# Reading mutations in a minibinder for a class I SAM-dependent methyltransferase

The target is a class I SAM-dependent methyltransferase from Epsilonproteobacteria.

Target sequence: MKDNFKPSLIIKRYFNLAKGRVALDIACGLGRNSIFLASKGFLVDAVDISDIALKKLKGYKNINTIEADLDSYEIKKDFYNLIICVNFLNRELFKKIKNGLKKDGLLIYETFIEDHKNSMNKKYLLKNNELLKSFLDLNIIYYEEKRVSDNKDLKAFLVAKKI

Starting binder: MTVEEKIAELRKEAAEVRKRLAKVRPLIVEAEKKVEEAKKNNSEKLEEYIKVLRMLLGMEETLEINLANVMRDLIRELRKLQ

Modelled complex:
């Protein structure tokens, strides 16, 4: 079974730290993480620019699909108990993410770091320590930079709570 | 850079990623066959073949993520032309 239908391990491990049940899934794609969170009782705003990807989420209970360009998307202020962002990078969203979290709201962020072996356009890649530095004003619960074991991609993993 | 030039560049980037996917996917099929045969024969190489298969599946996943990012940018630029 392809891993694109399974929730991300970081989300499975840390979703229970969210004290409420309202979540935002940024660049949700086909929605594997939104589906998981909905199955755990979250009301999920699932945002992507691809209407084709979002169409596959229609009909899921507790998932509200939002077709939007994430470069200009306005995240509701002080609204979310949980915000997740996996395998997507837009630095303009970092401040909006912070403002979108409720007090004690949880952020889970996982994406690729620039690495000479990774052929992705570097505009999609974090620099070393960038994700940590960008969210230091939150309470950092977990941070790691590590290679995914079997394909050698370097990724950053962050779990943080808004104070 | 103009919207049309950004679109052309993004289409080229997507095509390059798709070419890499086309090369990796047959290798995954071959690796799956080797794992299945090693299981049937109780081969001592089973762990080696599983490691190769996992590496190829990880490569495919990363390429699929890359393509998704490129396609999001392409959709965004195409919408500027309306």
């Amino acid at each position: 079974m392809k891993d694109n239908f399974k929730p991300s391990l970081i989300i499975k491990r840390y979703f229970n730290l969210a004290k409420g049940r309202v979540a935002l899934d940024i660049a949700c794609g086909l929605g594997r993480n939104s589906i998981f969170l909905a199955s755990k009782g979250f009301l999920v705003d699932a945002v992507d620019i691809s209407d084709i990807a979002l169409k596959k989420l229609k009909g899921y209970k507790n998932i509200n699909t939002i077709e939007a360009d994430l470069d200009s998307y306005e995240i509701k202020k002080d609204f979310y108990n949980l915000i997740i962002c996996v395998n997507f990078l837009n630095r303009e969203l970092f401040k909006k993410i912070k403002n979108g979290l409720k007090k004690d709201g949880l952020l889970i962020y996982e994406t690729f770091i620039e690495d000479h072996k990774n052929s992705m356009n570097k505009k999609y890649l974090l620099k070393n320590n960038e994700l940590l530095k960008s969210f230091l004003d939150l309470n950092i619960i977990y941070y790691e930079e590590k290679r995914v074991s079997d394909n050698k991609d370097l990724k950053a993993f962050l779990v943080a709570k808004k104070i | 850079m103009t919207v049309e030039e950004k679109i052309a560049e993004l289409r080229k980037e997507a095509a390059e990623v798709r070419k890499r996917l086309a090369k990796v996917r047959p290798l995954i099929v071959e690796a799956e066959k080797k794992v299945e045969e090693a299981k049937k024969n109780n081969s001592e190489k089973l762990e080696e073949y599983i490691k190769v298969l996992r590496m190829l599946l990880g490569m495919e996943e990363t390429l699929e993520i890359n393509l998704a990012n490129v396609m999001r940018d392409l959709i965004r630029e195409l919408r500027k032309l309306q």

Every structure and outcome here is computed, and none has been confirmed by experiment.

## Leu10Ile, Glu61Lys and Asp73Ser

Binder Asp73 forms a salt bridge with target Lys123 and hydrogen-bonds to Tyr124. Binder Leu10 grazes both, and Glu61 has no steady partner. What do these three mutations do?

Prediction: The mutant greatly underperforms the starting design in silico, with no reliable placement on the target. Serine cannot keep the salt bridge, a plausible cause.

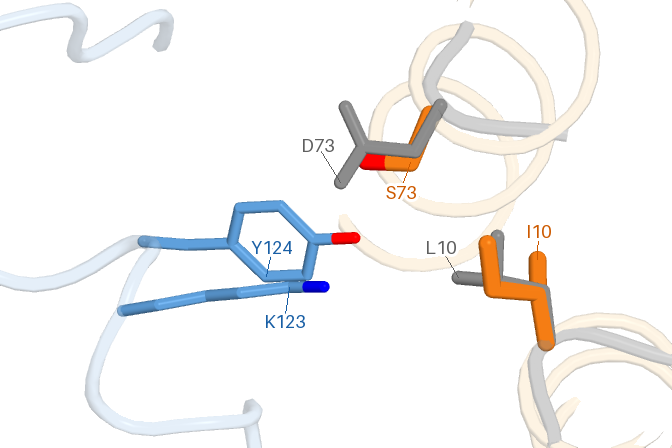
Asp73Ser and Leu10Ile overlaid on the earlier pose near Lys123 and Tyr124, with old side chains gray, new ones orange and target residues blue. Here and below, any dashes link polar atoms that lie close in one sampled model; the text goes by what most predictions agree on, which may be fewer bonds.

## Gly58Tyr, Asn66Ile and Ile75Val

On the binder's second helix, Gly58 makes a backbone hydrogen bond to target Asn151, Asn66 touches target Met120, and Ile75 rests against target Ile49 and Ser50. How does this trio fare?

Prediction: Predicted affinity decreases sharply, and no convincing pose emerges. Tyrosine may be too bulky where the backbone approaches the target so closely.

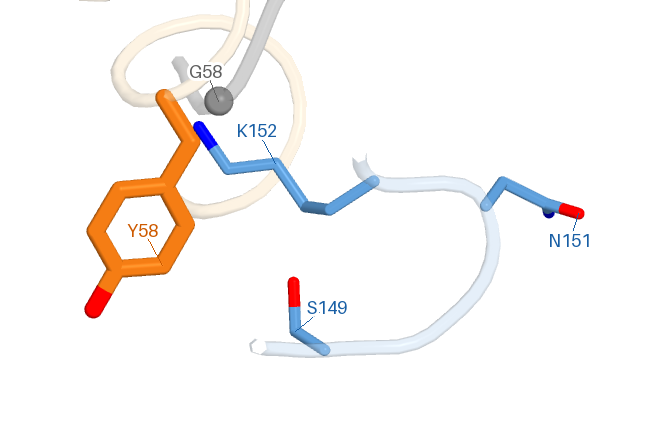
Gly58Tyr beside target Ser149, Asn151 and Lys152.

## Thr62Glu, Asn66Pro and Arg72Asn

Binder Thr62 hydrogen-bonds to target Asn151 and Asp153, Asn66 meets target Met120, and Arg72 pairs with target Asp48. What follows from replacing them?

Prediction: The mutations are predicted to destabilize the complex severely, leaving the pose uncertain. Each is suspect: glutamate brings like charge toward target Asp153, proline disrupts helices, and asparagine cannot form a salt bridge.

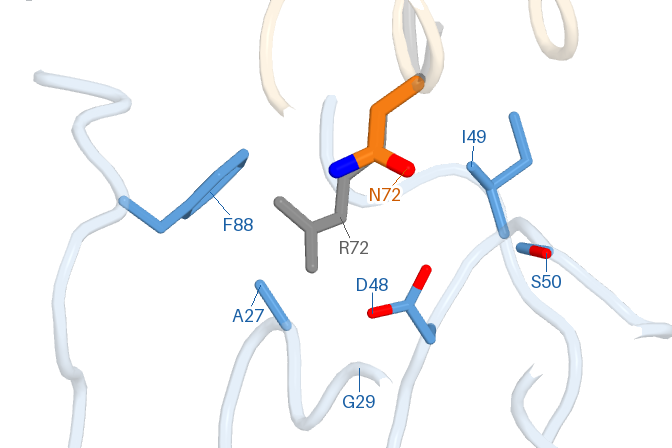
Arg72Asn overlaid on the earlier pose near target Asp48, Ile49 and Phe88.

## Asn66Thr, Asn69Ile and Arg79Tyr

Binder Asn66 and Asn69 touch target Met120 and Tyr124, respectively, while Arg79 forms a salt bridge with target Glu67. How do less polar residues perform?

Prediction: This set is predicted to impair binding badly, and the binder finds no dependable position. Losing the charge at 79 may contribute.

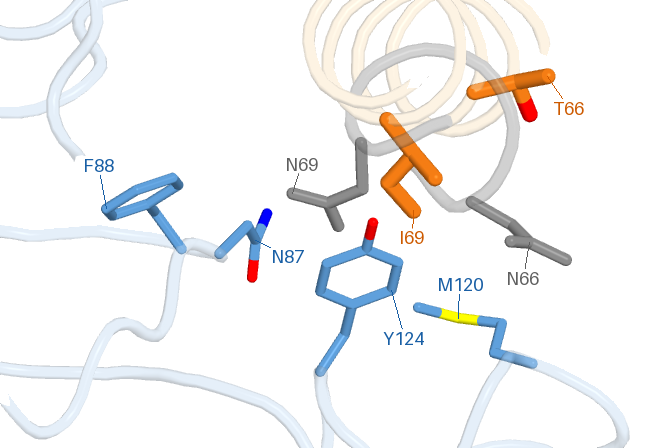
Asn69Ile and Asn66Thr near target Phe88, Met120 and Tyr124.

## Glu13Ala, Asn66Ser and Asn69Asp

Binder Glu13, on the first helix, brushes target Asn121 and Tyr124. What happens when it changes along with the asparagines facing target Met120 and Tyr124?

Prediction: The mutant underperforms by a wide margin in silico, without a trustworthy pose. Aspartate at 69 may place a charge in largely nonpolar surroundings.

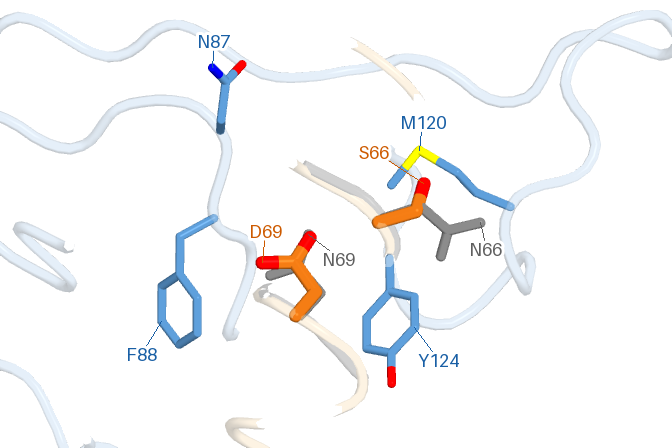
Asn69Asp and Asn66Ser overlaid on the earlier pose near target Met120 and Tyr124.

## Asn69Tyr, Asp73Glu and Arg79Gln

Binder Asn69 and Asp73 both touch target Tyr124, and Asp73 and Arg79 pair with target Lys123 and Glu67, respectively. What comes of changing all three?

Prediction: Predicted affinity decreases steeply, with no credible placement. Glutamine gives up a charge, and the longer glutamate may fit poorly. The starting binder remains the working design.

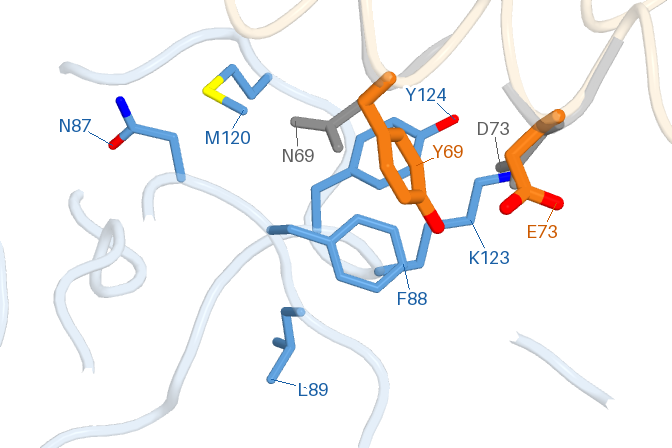
Asn69Tyr and Asp73Glu overlaid on the earlier pose near target Phe88, Lys123 and Tyr124.

## Gly58Ala and Glu61Tyr

Binder Gly58 meets target Asn151 through its backbone, and Glu61 has no lasting contact. What do a methyl group and a ring do here?

Prediction: The pair is predicted to impair binding greatly. Ala58 keeps the hydrogen bond and presses on target Asp150 and Asn151, while Tyr61 reaches target Asn4. These contacts do not explain the loss.

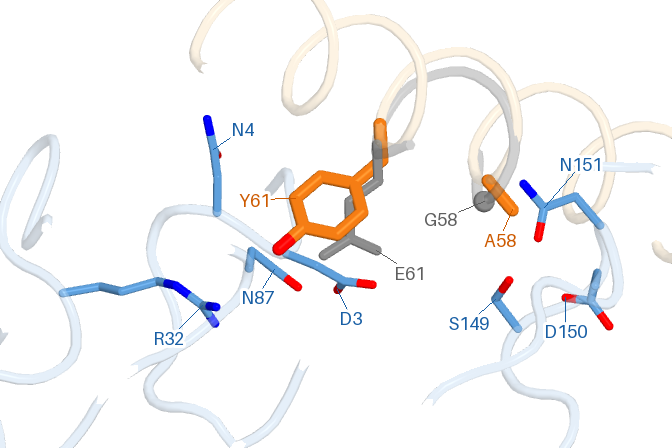
Glu61Tyr and Gly58Ala near target Asn4, Asp150 and Asn151.

## Met55Phe and Asn69Trp

Binder Met55 lies against target Asp150, and Asn69 against target Tyr124. How do aromatic replacements compare?

Prediction: Predicted affinity is essentially unchanged, so the working design stays. Phe55 touches target Asn151. Trp69 hydrogen-bonds to the backbone of target Asn87 and nestles among Phe112, Met120, Tyr124 and Leu125. The ring evidently has room, though the pair brings no net gain.

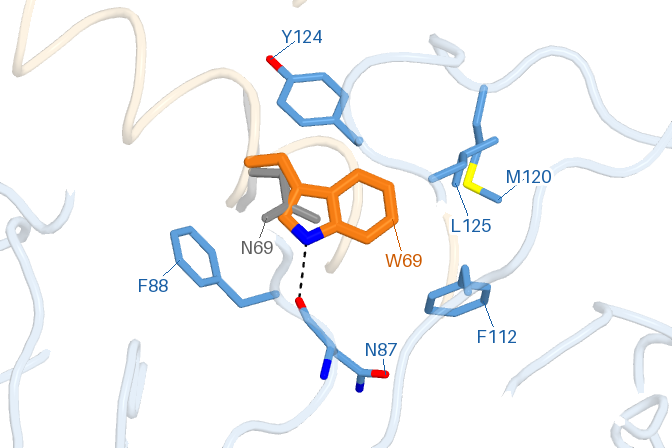
Asn69Trp among target Asn87, Phe112, Met120, Tyr124 and Leu125.

## Gly58Ala and Asn69Trp

Binder Gly58 bonds to target Asn151, and Asn69 touches target Tyr124. What if alanine at 58 accompanies the tryptophan?

Prediction: The mutant greatly underperforms in silico. Ala58 retains its bond, but Trp69 lies toward target Phe88 and Leu89 and lacks the bond to Asn87. Binder Arg72 loses contact with target Phe88, suggesting that the ring competes for its space.

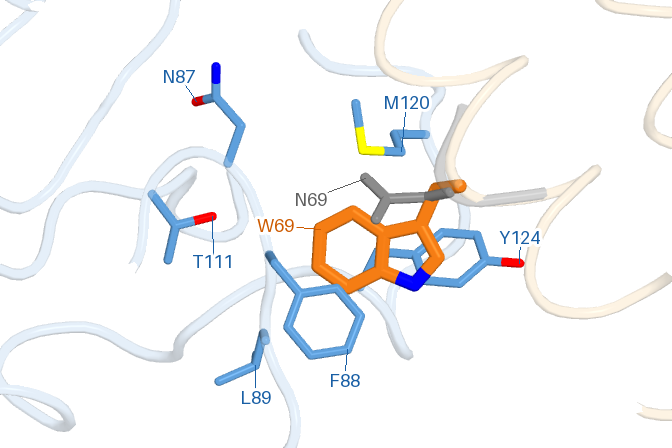
Asn69Trp near target Asn87, Phe88, Leu89 and Tyr124.

## Lys19Ala, Asn66Trp and Arg79Lys

Binder Lys19 has no steady partner, Asn66 touches target Met120, and Arg79 engages target Glu67 and the Ile49 backbone. What is their combined effect?

Prediction: The mutations are predicted to improve binding, and this becomes the working design. Trp66 spreads across target Ser119, Met120, Asn121 and Tyr124, and Lys79 keeps the Glu67 salt bridge. Binder Glu61 gains one with target Lys152, although hydrogen bonds to target Asn151 disappear. Broader packing may help, but no mutation is tested alone.

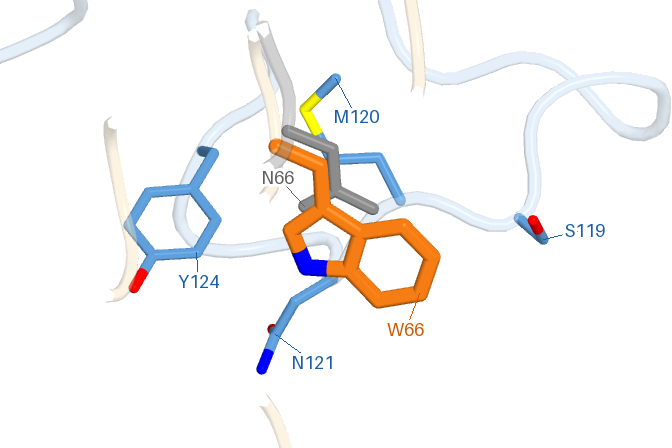
Asn66Trp against target Ser119, Met120, Asn121 and Tyr124.

## Trp66Phe, Ile75Pro and Arg76Ile

Binder Trp66 covers the target's Met120 loop, Ile75 touches target Ile49 and Ser50, and Arg76 pairs with target Asp69 and Asp71. How does this mutant compare?

Prediction: It is predicted to destabilize the complex. The pose shifts, Phe66 reaches target Phe112 and Leu125, and Pro75 scarcely meets target Ile49. Salt bridges from binder positions 61, 76 and 79 vanish. Helix distortion and lost charge probably both matter.

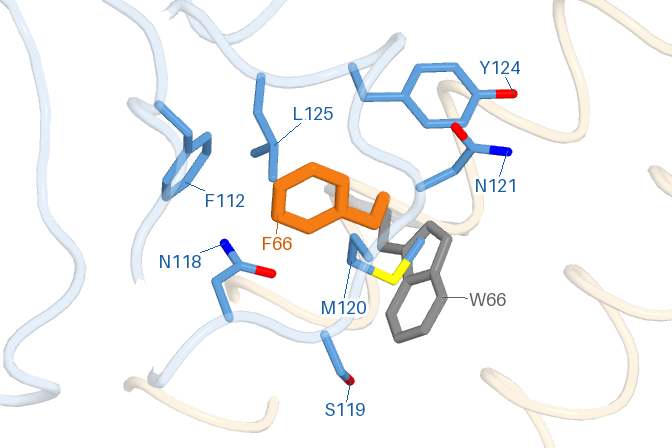
Trp66Phe near target Phe112, Met120, Tyr124 and Leu125.

## Met55Phe, Gly58Ala and Leu78Glu

In the working design, binder Met55 touches target Asn151, while Gly58 and Leu78 lack steady contacts. What do these substitutions bring?

Prediction: Predicted affinity increases, and all three are carried forward. Phe55 stays on target Asn151, Ala58 packs against target Asp150 and Asn151, and Glu78 remains unengaged. Binder Ala58 and Thr62 restore the Asn151 hydrogen bonds, perhaps outweighing Glu61's lost salt bridge. Gly58Ala appeared in two losing mutants, so its value may depend on context.

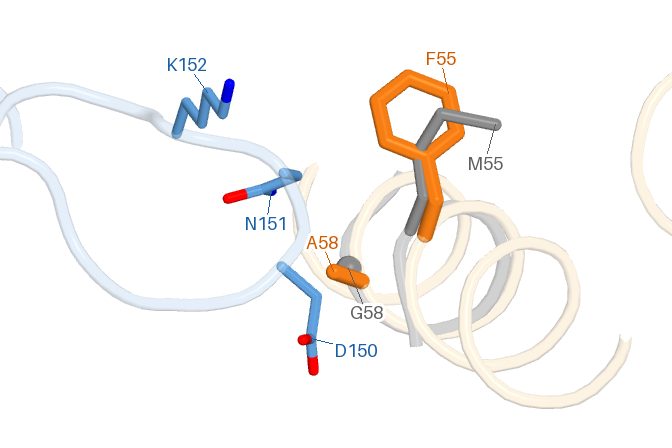
Gly58Ala and Met55Phe beside target Asp150, Asn151 and Lys152.

## Ala19Lys and Trp66Asn

Binder Ala19 has no steady partner, while Trp66 lies on target Ser119, Met120 and Tyr124. What does restoring the original residues do?

Prediction: The mutant performs about equally in silico, and the working design stands. Asn66 touches only target Met120, while binder Asn69 gains a backbone hydrogen bond to target Tyr124. Trp66 therefore seems dispensable in this background.

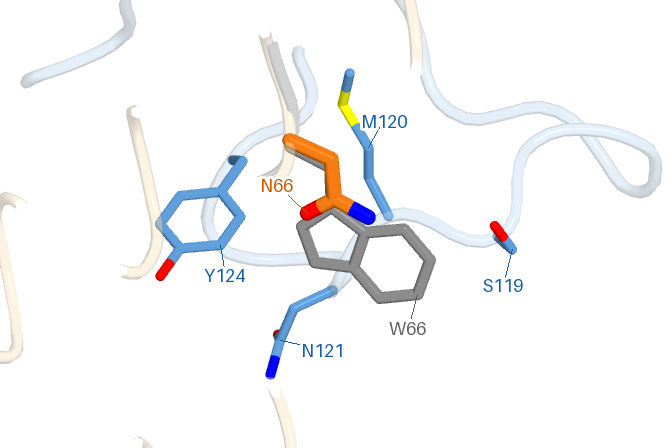
Trp66Asn near target Ser119, Met120 and Tyr124.

## Arg54Ile, Thr62Asp and Val70Ile

Binder Arg54 touches target Asp150, Thr62 hydrogen-bonds to target Asn151 and Asp153, and Val70 rests on target Tyr124. Where do these changes lead?

Prediction: They are predicted to impair binding. Ile70 keeps its contact, but Ile54 has none. Asp62 pairs with target Lys152 yet sits near the like-charged Asp153, and the Asn151 hydrogen bonds are lost. Those costs may exceed the gain.

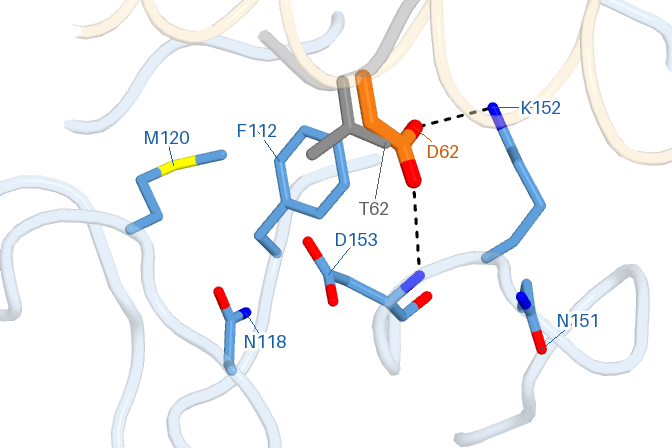
Thr62Asp near target Phe112, Asn151, Lys152 and Asp153.

## Glu61Trp and Asn69Trp

Binder Glu61 currently lacks a steady partner, and Asn69 touches target Tyr124. How do two tryptophans fare?

Prediction: The pair is predicted to stabilize the complex and joins the working design. Trp61 lies against target Asn4. Trp69 bonds to the target's Asn87 backbone and settles among Phe112, Met120, Tyr124 and Leu125, where its ring may bury nonpolar surface. The same arrangement accompanied no gain earlier, so Trp69 cannot take sole credit.

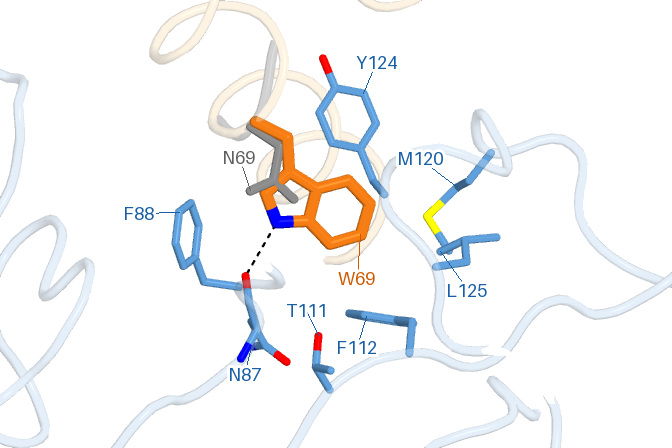
Asn69Trp among target Asn87, Phe112, Met120, Tyr124 and Leu125.

## Arg54Tyr and Arg76His

Binder Arg54 touches target Asp150, while Arg76 contacts target Asp69 and forms a salt bridge with Asp71. What happens with rings in their place?

Prediction: Predicted affinity decreases. Tyr54 only skims target Asp150, and His76 hydrogen-bonds to target Asp69 and Asp71 without a salt bridge. These acidic sites probably prefer a full positive charge.

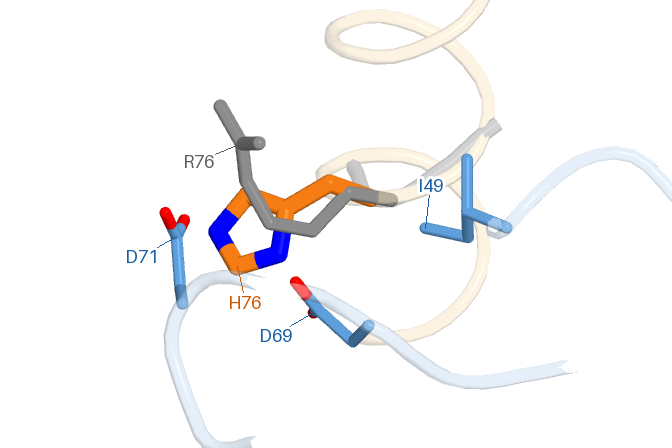
Arg76His near target Ile49, Asp69 and Asp71.

## Glu13Tyr, Thr62Leu and Val70Trp

Binder Glu13 now hydrogen-bonds to target Asn121, Thr62 bonds to target Asn151 and Asp153, and Val70 touches target Tyr124. What do larger side chains do?

Prediction: The mutant underperforms heavily in silico. Tyr13 has no steady contact, Leu62 packs without hydrogen bonds, and Trp70 trades target Tyr124 for Asn121. Binder Arg76 also nears the like-charged target Lys123. Lost polar contacts are a likely contributor.

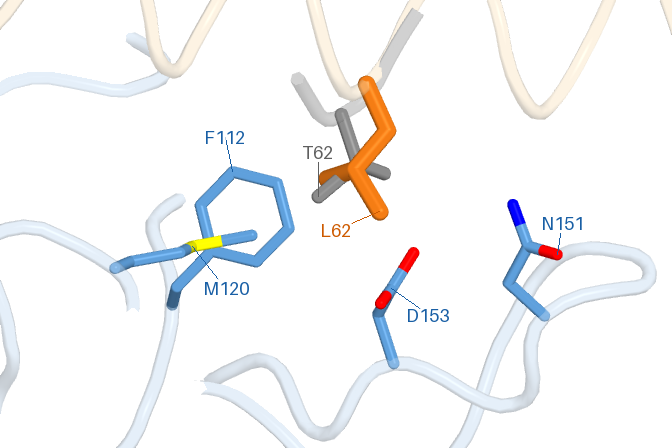
Thr62Leu near target Phe112, Met120, Asn151 and Asp153.

## Leu57Phe, Ile65Asn and Ile75Ala

Binder Leu57 touches target Met1, Ile65 rests on target Asn87 and Phe112, and Ile75 on target Ile49 and Ser50. How does exchanging them play out?

Prediction: The mutations are predicted to destabilize the complex severely, leaving no reliable pose. A polar residue at 65 and a shorter one at 75 probably weaken hydrophobic packing.

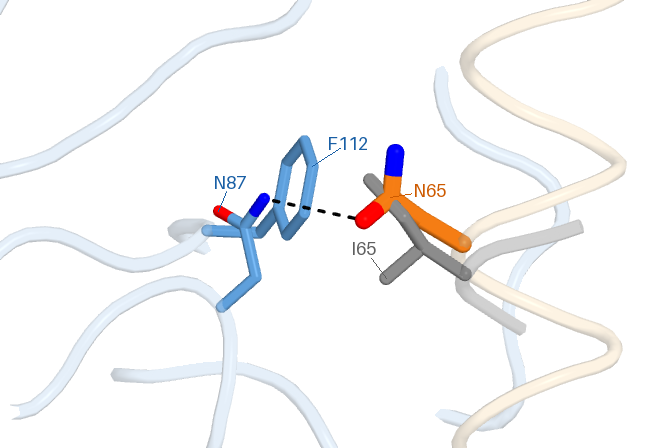
Ile65Asn beside target Asn87 and Phe112.

## What the predictions favor

The best design carries Lys19Ala, Met55Phe, Gly58Ala, Glu61Trp, Asn66Trp, Asn69Trp, Leu78Glu and Arg79Lys. It far outperforms the start in silico, with a confidently modelled interface.

Final binder: MTVEEKIAELRKEAAEVRARLAKVRPLIVEAEKKVEEAKKNNSEKLEEYIKVLRFLLAMEWTLEIWLAWVMRDLIREEKKLQ

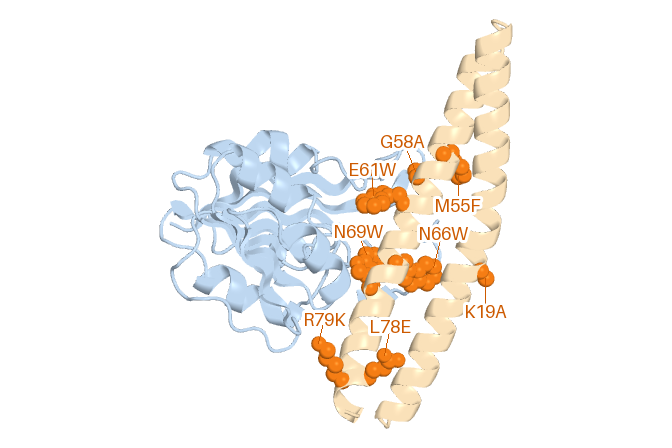
The final complex, with the target pale blue, the binder pale orange and side chains that differ from the start as orange spheres.

The binder's second helix carries most of the interface. Because mutations came in groups, the preferences at single positions remain inferences.

At the center, the predictions favor hydrophobic packing: binder Ile65 against target Phe112, and Trp69 between target Phe112 and Tyr124, bonded to the Asn87 backbone. Tryptophan fits at binder position 66 but appears optional. Near target Asn151, they favor a small residue at 58 and the hydrogen-bonding Thr62, with Phe55 nearby and Trp61 reaching target Asn4.

Further along, they favor complementary charges: binder Arg72 with target Asp48, Asp73 with target Lys123, Arg76 with target Asp71, and Lys79 with target Glu67. Binder Ile75 adds packing against target Ile49.

The predictions argue against removing those charges, putting proline in the helix, crowding position 58, shrinking the isoleucines at 65 and 75, or replacing Thr62 with an acidic or purely nonpolar side chain.